Redesigning an antibody Fv against quinol monooxygenase YgiN from Microbacterium

Target, quinol monooxygenase YgiN: MIRTILTFDVPLDRIDSILDAYEREDILQRSMDEAGGVAADISVATDGSGRVLVTALWPDEAAYQRWVDNPFRAESNGRLGELMNGVVGVGQTFRVMSGAEG
Starting antibody, VH and VL: VH: QVQLVQSGAEVKKPGASVKVSCKASGYTFTNQWMNWVRQATGQGLEWMGGMWVGTGETGYAQKFQGRVTMTTNTAISTAYMELSSLRSEDTAVYYCVRVDFDFGPDPDLQIKGPWGQGTLVTVSS VL: QSVLTQPPSASGTPGQRVTISCSGSSSNIGLFDVSWYQQLPGTAPKLLIYSNNRRPSGVPDRFSGSKSGTSASLAIGGLQSEDEADYYCAALDLSGTLSLVFGGGTRLTVL

Predicted complex (target, then binder):
């Protein structure tokens, strides 16, 4: 399994608009459906910093590659794109070695 | 199809200013970080600055601070770079460069956008 | 001076594999993905690799990229005479305000 993470810092007054745009554009669910991903979520840091974390879990590198090559990923979203002007994200990719489920 | 088309070559005298244009087509202009990079003959690539088109926020390389101004006209999807107090060492090809910022479950902050074709600016007496 | 460090030249014979290194720092390659550009004489740079190891449509699979820590590498397998060009690595940098940083370029000669 492959895990991807994306962190970015946004002004506190834009957080709700950015979260709403992710939901309204169905960005997370669409990516899972299009590429056969396992799960994704978007979270906000509890310390009031304005840090946002987006994570996704992919069954293998081929599934993640299908998302990377997907036209929807490359599609510009005018509303979300405008909200994210000046916002810089930092990302990482991990290979999952072990896990547990409830 | 996504394109960046720049204005034509210019010849300037020392002390003058030059304004290079970069017209974007085939995508939403306001969602981008538009950048300017130059290359003197036989030299490497040098970042001059960038502009978040949606907010108008700019950041300039320290070397050009005070001499460079980046602006846009969103009605015609065009970015501009103006360099003042030209010197002979400013002779270079100037490129506009789009940096794509896509948002999703994974990072996509990439220098994968198109480059303009380049604009030669020659500064000579 | 370039922020990213590349060897100024590299060479190989047809059919060989050549690698070009790119060394950066925690504020650029350590945080952001690396792109590679090919520049033929008299032309604009052409995107060769993005996202560390991905090829745009139309770029042959003999070009490959990798990243480890604060360094990156471009590999060219099955070297061909048309590969003779200048190669630049590029990344975002956050040591100050957001910027683009480039390597100094590597002149590849096919012998």
């Amino acid at each position: 399994m492959i895990r991807t993470i994306l962190t970015f810092d946004v002004p506190l007054d834009r957080i709700d608009s950015i979260l709403d745009a992710y939901e309204r554009e169905d960005i997370l669910q669409r990516s899972m459906d299009e590429a056969g991903g396992v799960a994704a979520d978007i979270s906000v840091a509890t310390d009031g910093s304005g840090r946002v974390l987006v994570t996704a879990l992919w069954p293998d590198e081929a599934a993640y590659q299908r998302w990377v090559d997907n036209p929807f990923r490359a599609e510009s979203n005018g509303r979300l794109g405008e909200l994210m002007n000046g916002v810089v994200g930092v990302g990482q990719t991990f290979r999952v070695m072990s896990g547990a489920e409830g | 199809q996504v394109q960046l088309v720049q204005s034509g070559a210019e010849v300037k005298k020392p002390g003058a200013s030059v304004k290079v244009s970069c017209k974007a087509s085939g995508y939403t202009f306001t969602n981008q970080w538009m950048n300017w990079v130059r290359q003197a003959t036989g030299q490497g690539l040098e970042w001059m600055g960038g502009m978040w088109v949606g907010t108008g926020e700019t950041g300039y390389a320290q070397k050009f601070q005070g001499r460079v101004t980046m602006t846009t006209n969103t009605a015609i999807s065009t970015a501009y770079m103006e360099l003042s107090s030209l010197r002979s060492e400013d002779t270079a090809v100037y490129y506009c460069v789009r940096v794509d910022f896509d948002f999703g479950p994974d990072p996509d902050l990439q220098i994968k956008g198109p480059w303009g074709q380049g604009t030669l600016v020659t500064v000579s007496s | 001076q370039s922020v990213l460090t590349q060897p100024p030249s590299a060479s190989g014979t047809p059919g060989q594999r050549v690698t070009i290194s790119c060394s950066g720092s925690s504020s650029n390659i350590g945080l952001f993905d690396v792109s590679w550009y090919q520049q033929l004489p008299g032309t604009a740079p052409k995107l060769l690799i993005y996202s560390n190891n991905r090829r745009p449509s139309g770029v042959p699979d003999r070009f490959s990229g990798s990243k480890s820590g604060t360094s990156a590498s471009l590999a060219i397998g099955g070297l061909q005479s048309e590969d003779e060009a200048d190669y630049y690595c590029a990344a975002l940098d956050l040591s100050g305000t957001l910027s683009l940083v480039f390597g100094g370029g590597t002149r590849l000669t096919v012998l």

Every structure and every binding outcome described here was computed, not measured, and any of them could be wrong. Residues are numbered sequentially along each chain.

The first variant combined VH P105I + D108T with VL L31I. In CDR-H3, Pro105 packed against target Ser31, Ala56, Trp58 and Trp67 and made a backbone hydrogen bond to Thr4, while Asp108 formed a salt bridge with target Arg73. In CDR-L1, Leu31 only grazed Val90. If this trio were engineered into the binder, the target was predicted to find it an essentially unchanged partner, so the start remained the running best. Ile105 kept the two tryptophans and added Ile27 and Leu28, while Thr108 and Ile31 made no lasting contact. The extra greasy contact may have offset the lost charge pair.

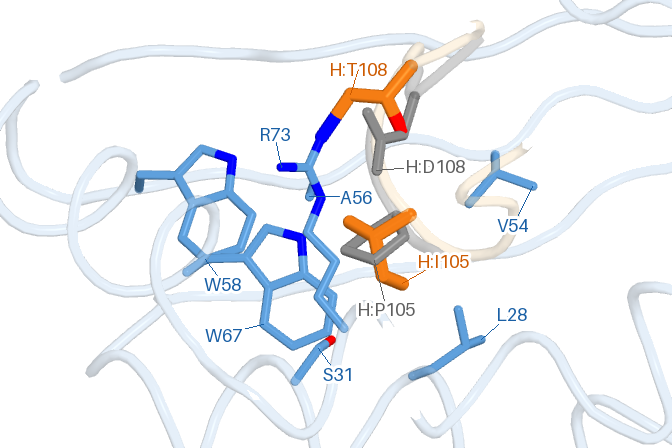
VH P105I and D108T near target Trp58, Trp67 and Arg73, with the old side chains in gray, the new ones in orange and the target's residues in blue. Each close-up shows one of several predicted models, with close polar atoms joined by dashes; the text goes by what most predictions agree on, which may be fewer bonds.

The next variant carried VH F101K + D102L + G104Y and VL F32L. Phe101 and Asp102 sat at the edge of the interface, brushing target Val87 and Arg73 respectively. Gly104 gave a backbone hydrogen bond to Tyr22, and VL Phe32 packed on Val88 and Val90. Swap in all four and the binder was predicted to end up weaker; none was kept. The modelled complex was too uncertain to read new contacts from. Placing a bulky tyrosine where glycine had fitted is one plausible source of trouble, but the four mutations cannot be separated.

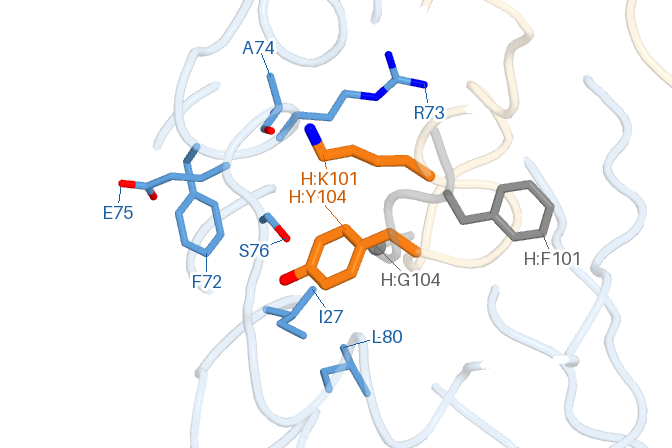
VH G104Y and F101K, laid onto the earlier design's pose, near target Ile27, Arg73 and Leu80.

Another variant joined four VH mutations, W52F + T55S + D106F + D108E. In CDR-H2, Trp52 packed on target Asn85 and Gly86, and Thr55 on Asn85. In CDR-H3, Asp106 hydrogen-bonded to Tyr64 and Trp67 and paired with Arg73, which Asp108 also engaged. Binding-wise, this variant was predicted to be impaired, and the running best stood. Its new contacts could not be assigned with confidence. Phenylalanine at 106 cannot form a salt bridge with Arg73, which may have contributed.

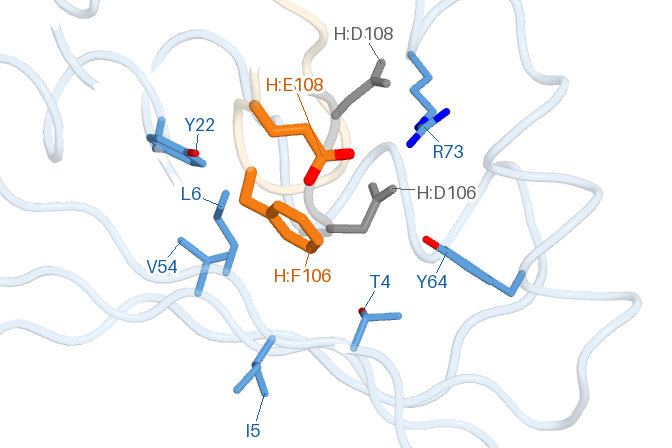
VH D106F and D108E, laid onto the earlier design's pose, near target Tyr64 and Arg73.

The following variant brought together VH T30D + G104D + D108S and VL L98I. Thr30, in CDR-H1, and Gly104 made backbone hydrogen bonds to target Asn85 and Tyr22. Asp108 paired with Arg73, and Leu98, in CDR-L3, packed on Val88. For the binder carrying these mutations, association with the target was predicted to be disfavored relative to the running best, and they were dropped. The model was again too unsettled to show what replaced the old contacts, so the cause stays open.

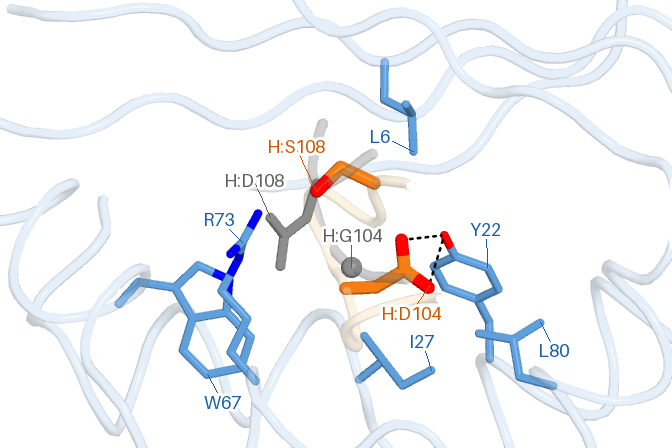
VH G104D and D108S near target Tyr22, Trp67 and Arg73.

VL L98I was then made alone. Leu98 packed on target Val88, a small hydrophobic contact at the light-chain side of the site. L98I on the target: a probable wash, by prediction, and leucine stayed. Ile98 still packed on Val88, as expected when one branched aliphatic side chain replaces another of the same size. VL Arg54 lost its hydrogen bond to Gln65 in this model, without a noticeable predicted cost.

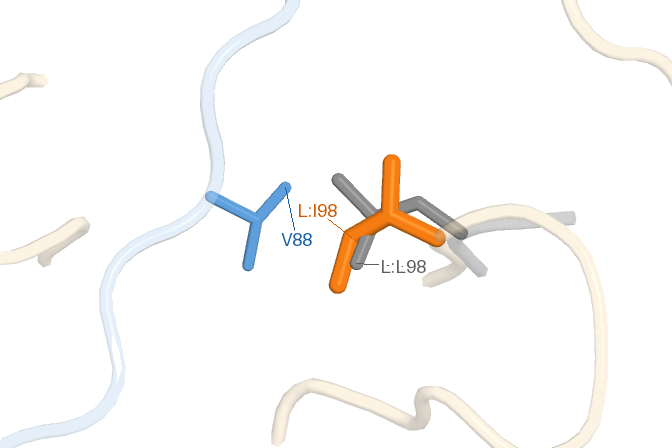
VL L98I beside target Val88.

The next variant united VH N31W + D106S + L109F with VL L94I. The side chain of Asn31, in CDR-H1, hydrogen-bonded to the backbone of target Asn77 and packed on Gly81. Asp106 held Tyr64, Trp67 and Arg73; Leu109 packed on Gly89; VL Leu94 just reached Val88. If all four were engineered in, the target was predicted to find the binder much the same partner, and the running best was retained. Trp31 kept only Gly81, and Ser106 kept Tyr64 but lost the salt bridge. Phe109 added Leu6, a hydrophobic gain that may have helped balance the losses.

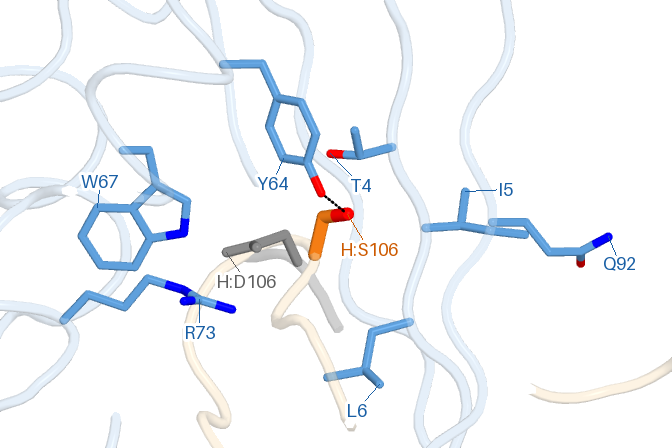
VH D106S near target Thr4, Tyr64, Trp67 and Arg73.

Then came VH V53A + F101I with VL R54L. Val53 and Phe101 touched target Asn85 and Val87 only lightly. Arg54, in CDR-L2, did more, hydrogen-bonding to Gln65 and packing on Gln65 and Val68. Swap in these three and the binder was predicted to end up much weaker, so they were discarded. No reliable new contacts emerged from the model. Leucine cannot replace arginine's hydrogen bond, making R54L a reasonable suspect, though not a proven one.

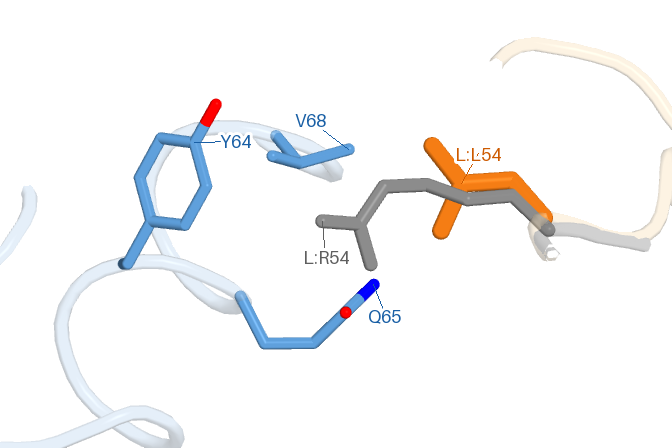
VL R54L, laid onto the earlier design's pose, near target Tyr64, Gln65 and Val68.

VH N31S was tested alone. Asn31 still hydrogen-bonded to the backbone of target Asn77 and packed on Gly81. Binding-wise, the N31S variant was predicted to be improved, and it became the running best. Ser31 gave up that hydrogen bond but packed on both Gly78 and Gly81. Nearby, Thr30 gained packing on Glu82 and Thr55 a backbone hydrogen bond to Asn85. The smaller side chain may have let the loops settle closer to this glycine-containing surface.

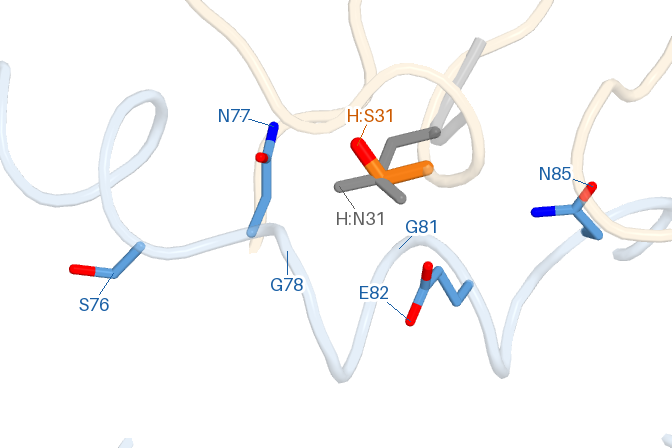
VH N31S near target Asn77, Gly78, Gly81 and Glu82.

Three CDR-H3 mutations followed together, VH G104N + P105L + L109Q. Gly104 offered target Tyr22 a backbone hydrogen bond, Pro105 packed among Ser31, Ala56, Trp58 and Trp67, and Leu109 barely met Val88. For the binder carrying them, association with the target was predicted to be favored over the running best, and all three were carried forward. Asn104 packed on Ile27, Asn77 and Leu80, and its side chain hydrogen-bonded to Ser76 and to the backbone of Arg73. Leu105 packed on Leu28, Val54 and Trp67, and Gln109 on Gly89. Asparagine's added polar contacts may have helped, but the trio's shares cannot be divided.

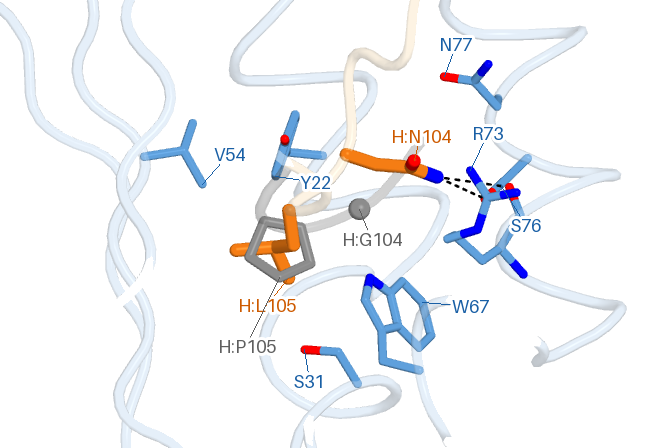
VH P105L and G104N near target Tyr22, Trp67, Arg73 and Ser76.

The next variant paired VH V53L + L105I with VL L94V. Val53 and VL Leu94 were peripheral, near target Asn85 and Val88, while Leu105 was buried against Leu28, Val54 and Trp67. V53L + L105I + L94V on the target: probable impairment, by prediction, and none was kept. Ile105 actually retained its neighbors and added Ile27 and a backbone hydrogen bond to Tyr22. Elsewhere, Ser31 lost Gly78 and Thr55 its backbone hydrogen bond to Asn85. These mixed changes do not clearly explain the result.

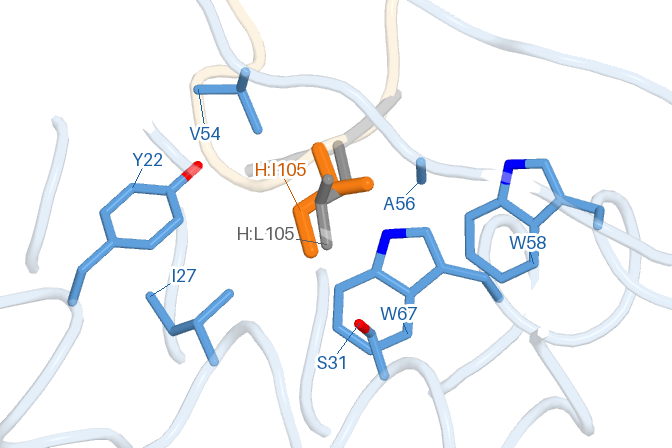
VH L105I near target Tyr22, Ile27, Val54 and Trp67.

Another variant combined VH D102E + F103L with VL R54N. Asp102 now made a salt bridge with target Arg73. Phe103 packed on Phe8, Leu80, Gly81 and Met84, and VL Arg54 paired with Glu61 and hydrogen-bonded to Gln65. If these were engineered in, the target was predicted to find the binder a much looser partner, and the running best held. Glu102 preserved the salt bridge and Leu103 most of its packing, but Asn54 made no steady contact. The loss of arginine's charge and reach may have mattered most, though this variant does not isolate it.

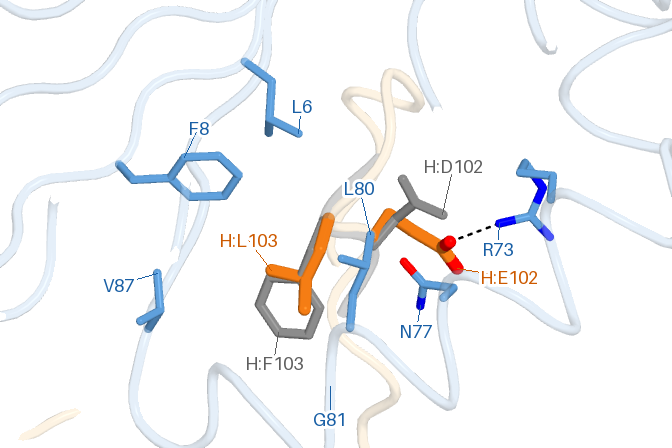
VH F103L and D102E near target Phe8, Arg73, Leu80 and Gly81.

VH S31N restored the original asparagine in the improved background. Ser31 packed on target Gly78 and Gly81. Swap it in and the binder was predicted to end up weaker, so serine stayed. Asn31 hydrogen-bonded to the backbone of Gly78 and packed on Gly81 and Glu82. However, Thr30 lost its hydrogen bond to Glu82 and Thr55 its backbone hydrogen bond to Asn85. One new polar contact may not have repaid those losses.

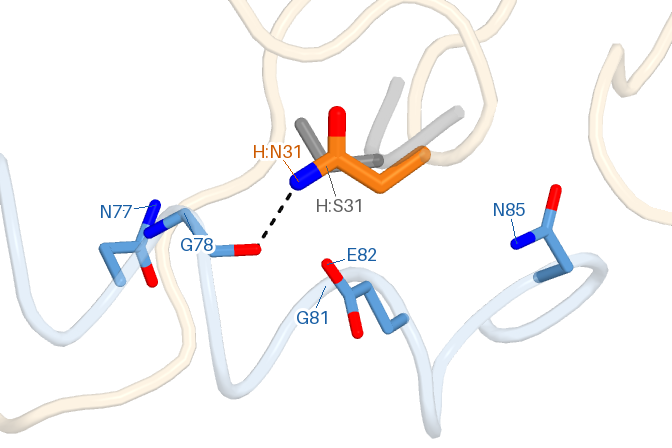
VH S31N near target Gly78, Gly81, Glu82 and Asn85.

Four VH mutations came next, T30S + S31R + N104D + D106E. Thr30 hydrogen-bonded to target Glu82 and, through its backbone, to Asn85; Ser31 sat on the two glycines. Asn104 held Ser76 and the backbone of Arg73, and Asp106 hydrogen-bonded to Tyr64. Binding-wise, the variant was predicted to be badly impaired, and nothing was carried over. Ser30 kept its hydrogen bonds, Arg31 reached Glu82, and Glu106 packed more widely. Asp104 gained a salt bridge with Arg73 but lost the side-chain hydrogen bonds made by asparagine, a trade that may have been poor.

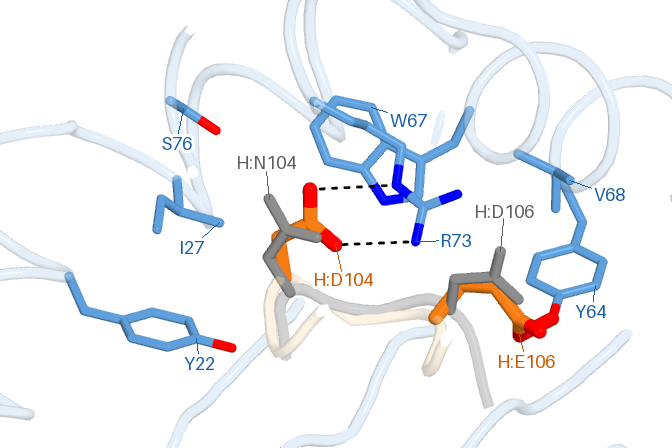
VH N104D and D106E near target Tyr64, Trp67, Arg73 and Ser76.

The following variant joined VH N104F + D108A + Q109L with VL L31A. Asn104 was the main anchor, with its polar contacts to target Arg73 and Ser76. Gln109 packed on Gly89, while Asp108 and VL Leu31 were marginal. For the binder carrying these, association with the target was predicted to be disfavored relative to the running best, which was left unaltered. Phe104 still packed on Ile27, Trp67 and Arg73, but its side chain made no hydrogen bonds. Leu109 and Ala108 had no steady contact. Losing asparagine's polarity is a likely contributor.

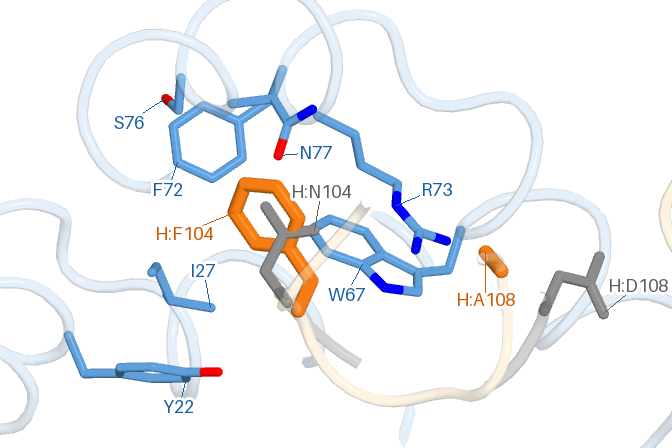
VH N104F and D108A near target Ile27, Trp67, Arg73 and Ser76.

VH D102N changed a single CDR-H3 residue. Asp102 formed a salt bridge with target Arg73. D102N on the target: probable improvement, by prediction, and Asn102 entered the running best. It replaced the salt bridge with a hydrogen bond to the same arginine. The contact list alone does not explain the gain; a neutral side chain may simply pay less to leave water than a charged one.

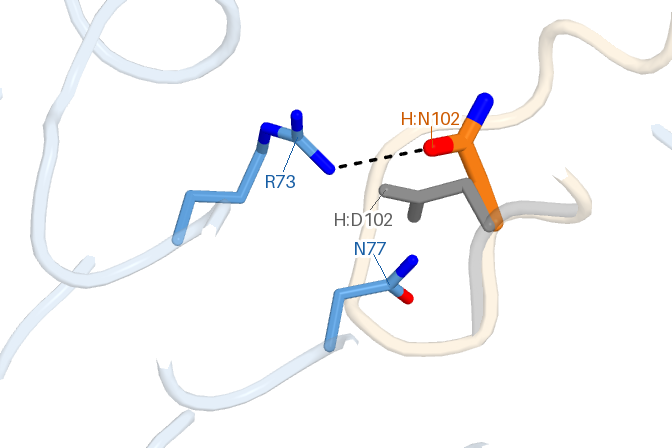
VH D102N near target Arg73 and Asn77.

Next were four VH mutations, T30K + F103V + N104I + Q109H. Thr30 bonded to target Glu82 and Asn85, Phe103 filled the space by Phe8, Leu80, Gly81 and Met84, Asn104 held Arg73 and Ser76, and Gln109 packed on Gly89. If all were engineered in, the target was predicted to find the binder a much looser partner, and they were rejected. Lys30 gained a salt bridge with Glu82, and His109 a hydrogen bond to the backbone of Gly89. Val103 lost Phe8 and Gly81, and Ile104 lost asparagine's side-chain hydrogen bonds. The new polar contacts apparently did not compensate.

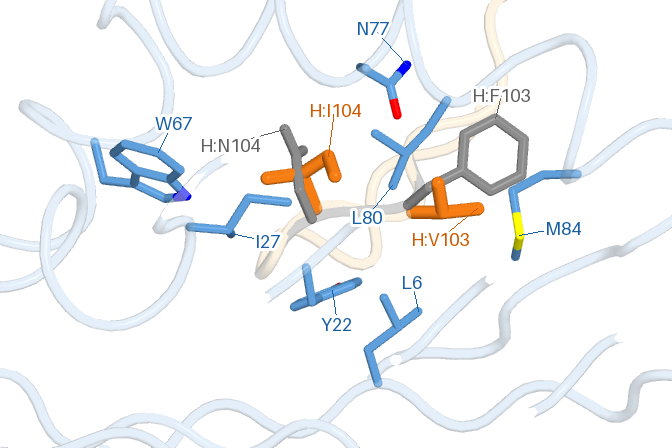
VH N104I and F103V near target Ile27, Trp67, Leu80 and Met84.

VH Q109L was then examined by itself. Gln109 packed on target Gly89 at the edge of CDR-H3. Swap in leucine and the binder was predicted to end up much weaker, so glutamine stayed. Leu109 still packed on Gly89, and Leu105 even gained Ile27 and a backbone hydrogen bond to Tyr22, while VL Arg54 lost its salt bridge with Glu61. Those contacts do not account for so large a drop; a poorer fit for a nonpolar side chain at this edge is only a possibility.

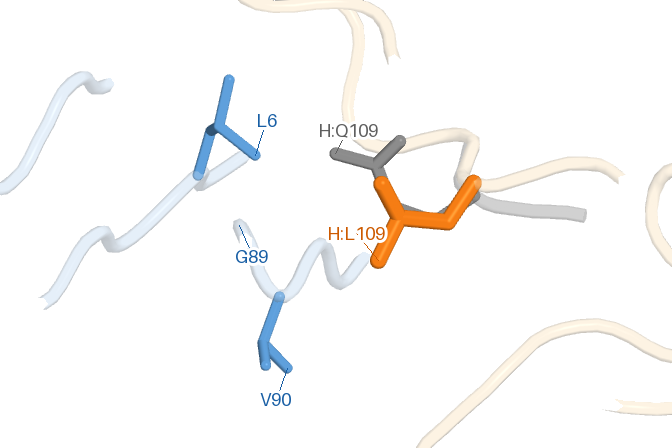
VH Q109L near target Leu6, Gly89 and Val90.

Another variant brought VH S31N + Q32R + F101M + F103Y together. Ser31 lay on target Gly78 and Gly81, Gln32 barely met Asn77, Phe101 made a backbone hydrogen bond to Asn77, and Phe103 packed on Phe8, Leu80, Gly81 and Met84. Binding-wise, the variant was predicted to be improved, and all four mutations were carried forward. Tyr103 kept Phe8 and Met84, added Val87, and its side chain hydrogen-bonded to the backbone of Met84 and Val87. Met101 packed on Val88, Asn31 again hydrogen-bonded to the backbone of Gly78, and Arg32 stayed marginal. Tyrosine's combination of aromatic ring and hydroxyl may have been useful, but no single mutation can claim the gain.

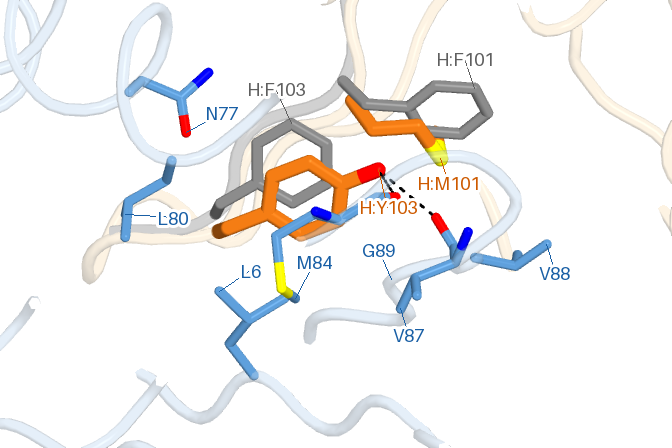
VH F103Y and F101M near target Leu80, Met84, Val87 and Val88.

This last variant was the best overall, and its binding was predicted to be far stronger than that of the start. Compared with the start, it carried VH Q32R + F101M + D102N + F103Y + G104N + P105L + L109Q; position 31 had returned to asparagine, and VL was unchanged.

Final antibody, VH and VL: VH: QVQLVQSGAEVKKPGASVKVSCKASGYTFTNRWMNWVRQATGQGLEWMGGMWVGTGETGYAQKFQGRVTMTTNTAISTAYMELSSLRSEDTAVYYCVRVDMNYNLDPDQQIKGPWGQGTLVTVSS VL: QSVLTQPPSASGTPGQRVTISCSGSSSNIGLFDVSWYQQLPGTAPKLLIYSNNRRPSGVPDRFSGSKSGTSASLAIGGLQSEDEADYYCAALDLSGTLSLVFGGGTRLTVL

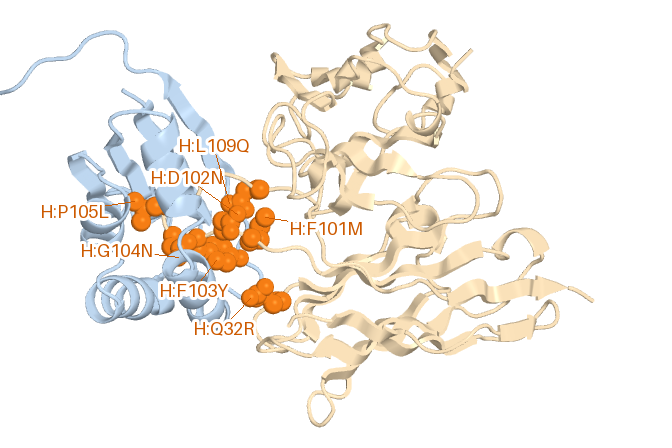
The whole final complex, with the target in pale blue, the binder in pale orange and the side chains that differ from the start as orange spheres.

Taken together, the predictions favor a binder that meets this target mainly through CDR-H3. Position 104 seems to want asparagine, which reaches target Arg73 and Ser76; aspartate, phenylalanine and isoleucine there all appeared in weaker variants, though always with other mutations. Position 103 favors a large aromatic residue near Phe8 and Met84, since leucine and valine came with large losses, again in company. Position 105 suits an aliphatic side chain against Leu28 and Trp67, with the choice between leucine and isoleucine unresolved.

The clearest lessons come from single mutations. At 102, neutral asparagine was favored over aspartate beside Arg73, and at 109, glutamine was strongly favored over leucine beside Gly89. Position 31 depends on its surroundings: serine beat asparagine twice when tested alone, yet asparagine returned within the best combination.

Around this core, Asp106 pairs with Arg73, although serine was tolerated in one combination. CDR-H1 and CDR-H2 supply backbone hydrogen bonds to Asn85, and VH Trp52 packs beside it. On VL, Arg54 is best left alone, since both variants that replaced it fell sharply, while Phe32 and Leu98 offer hydrophobic contact to Val88, where isoleucine served as well as leucine at 98. The predictions advise against trading the polar contacts of Asn104 for charge or grease, shrinking the aromatic residue at 103, or assuming that a new salt bridge will pay for contacts lost elsewhere.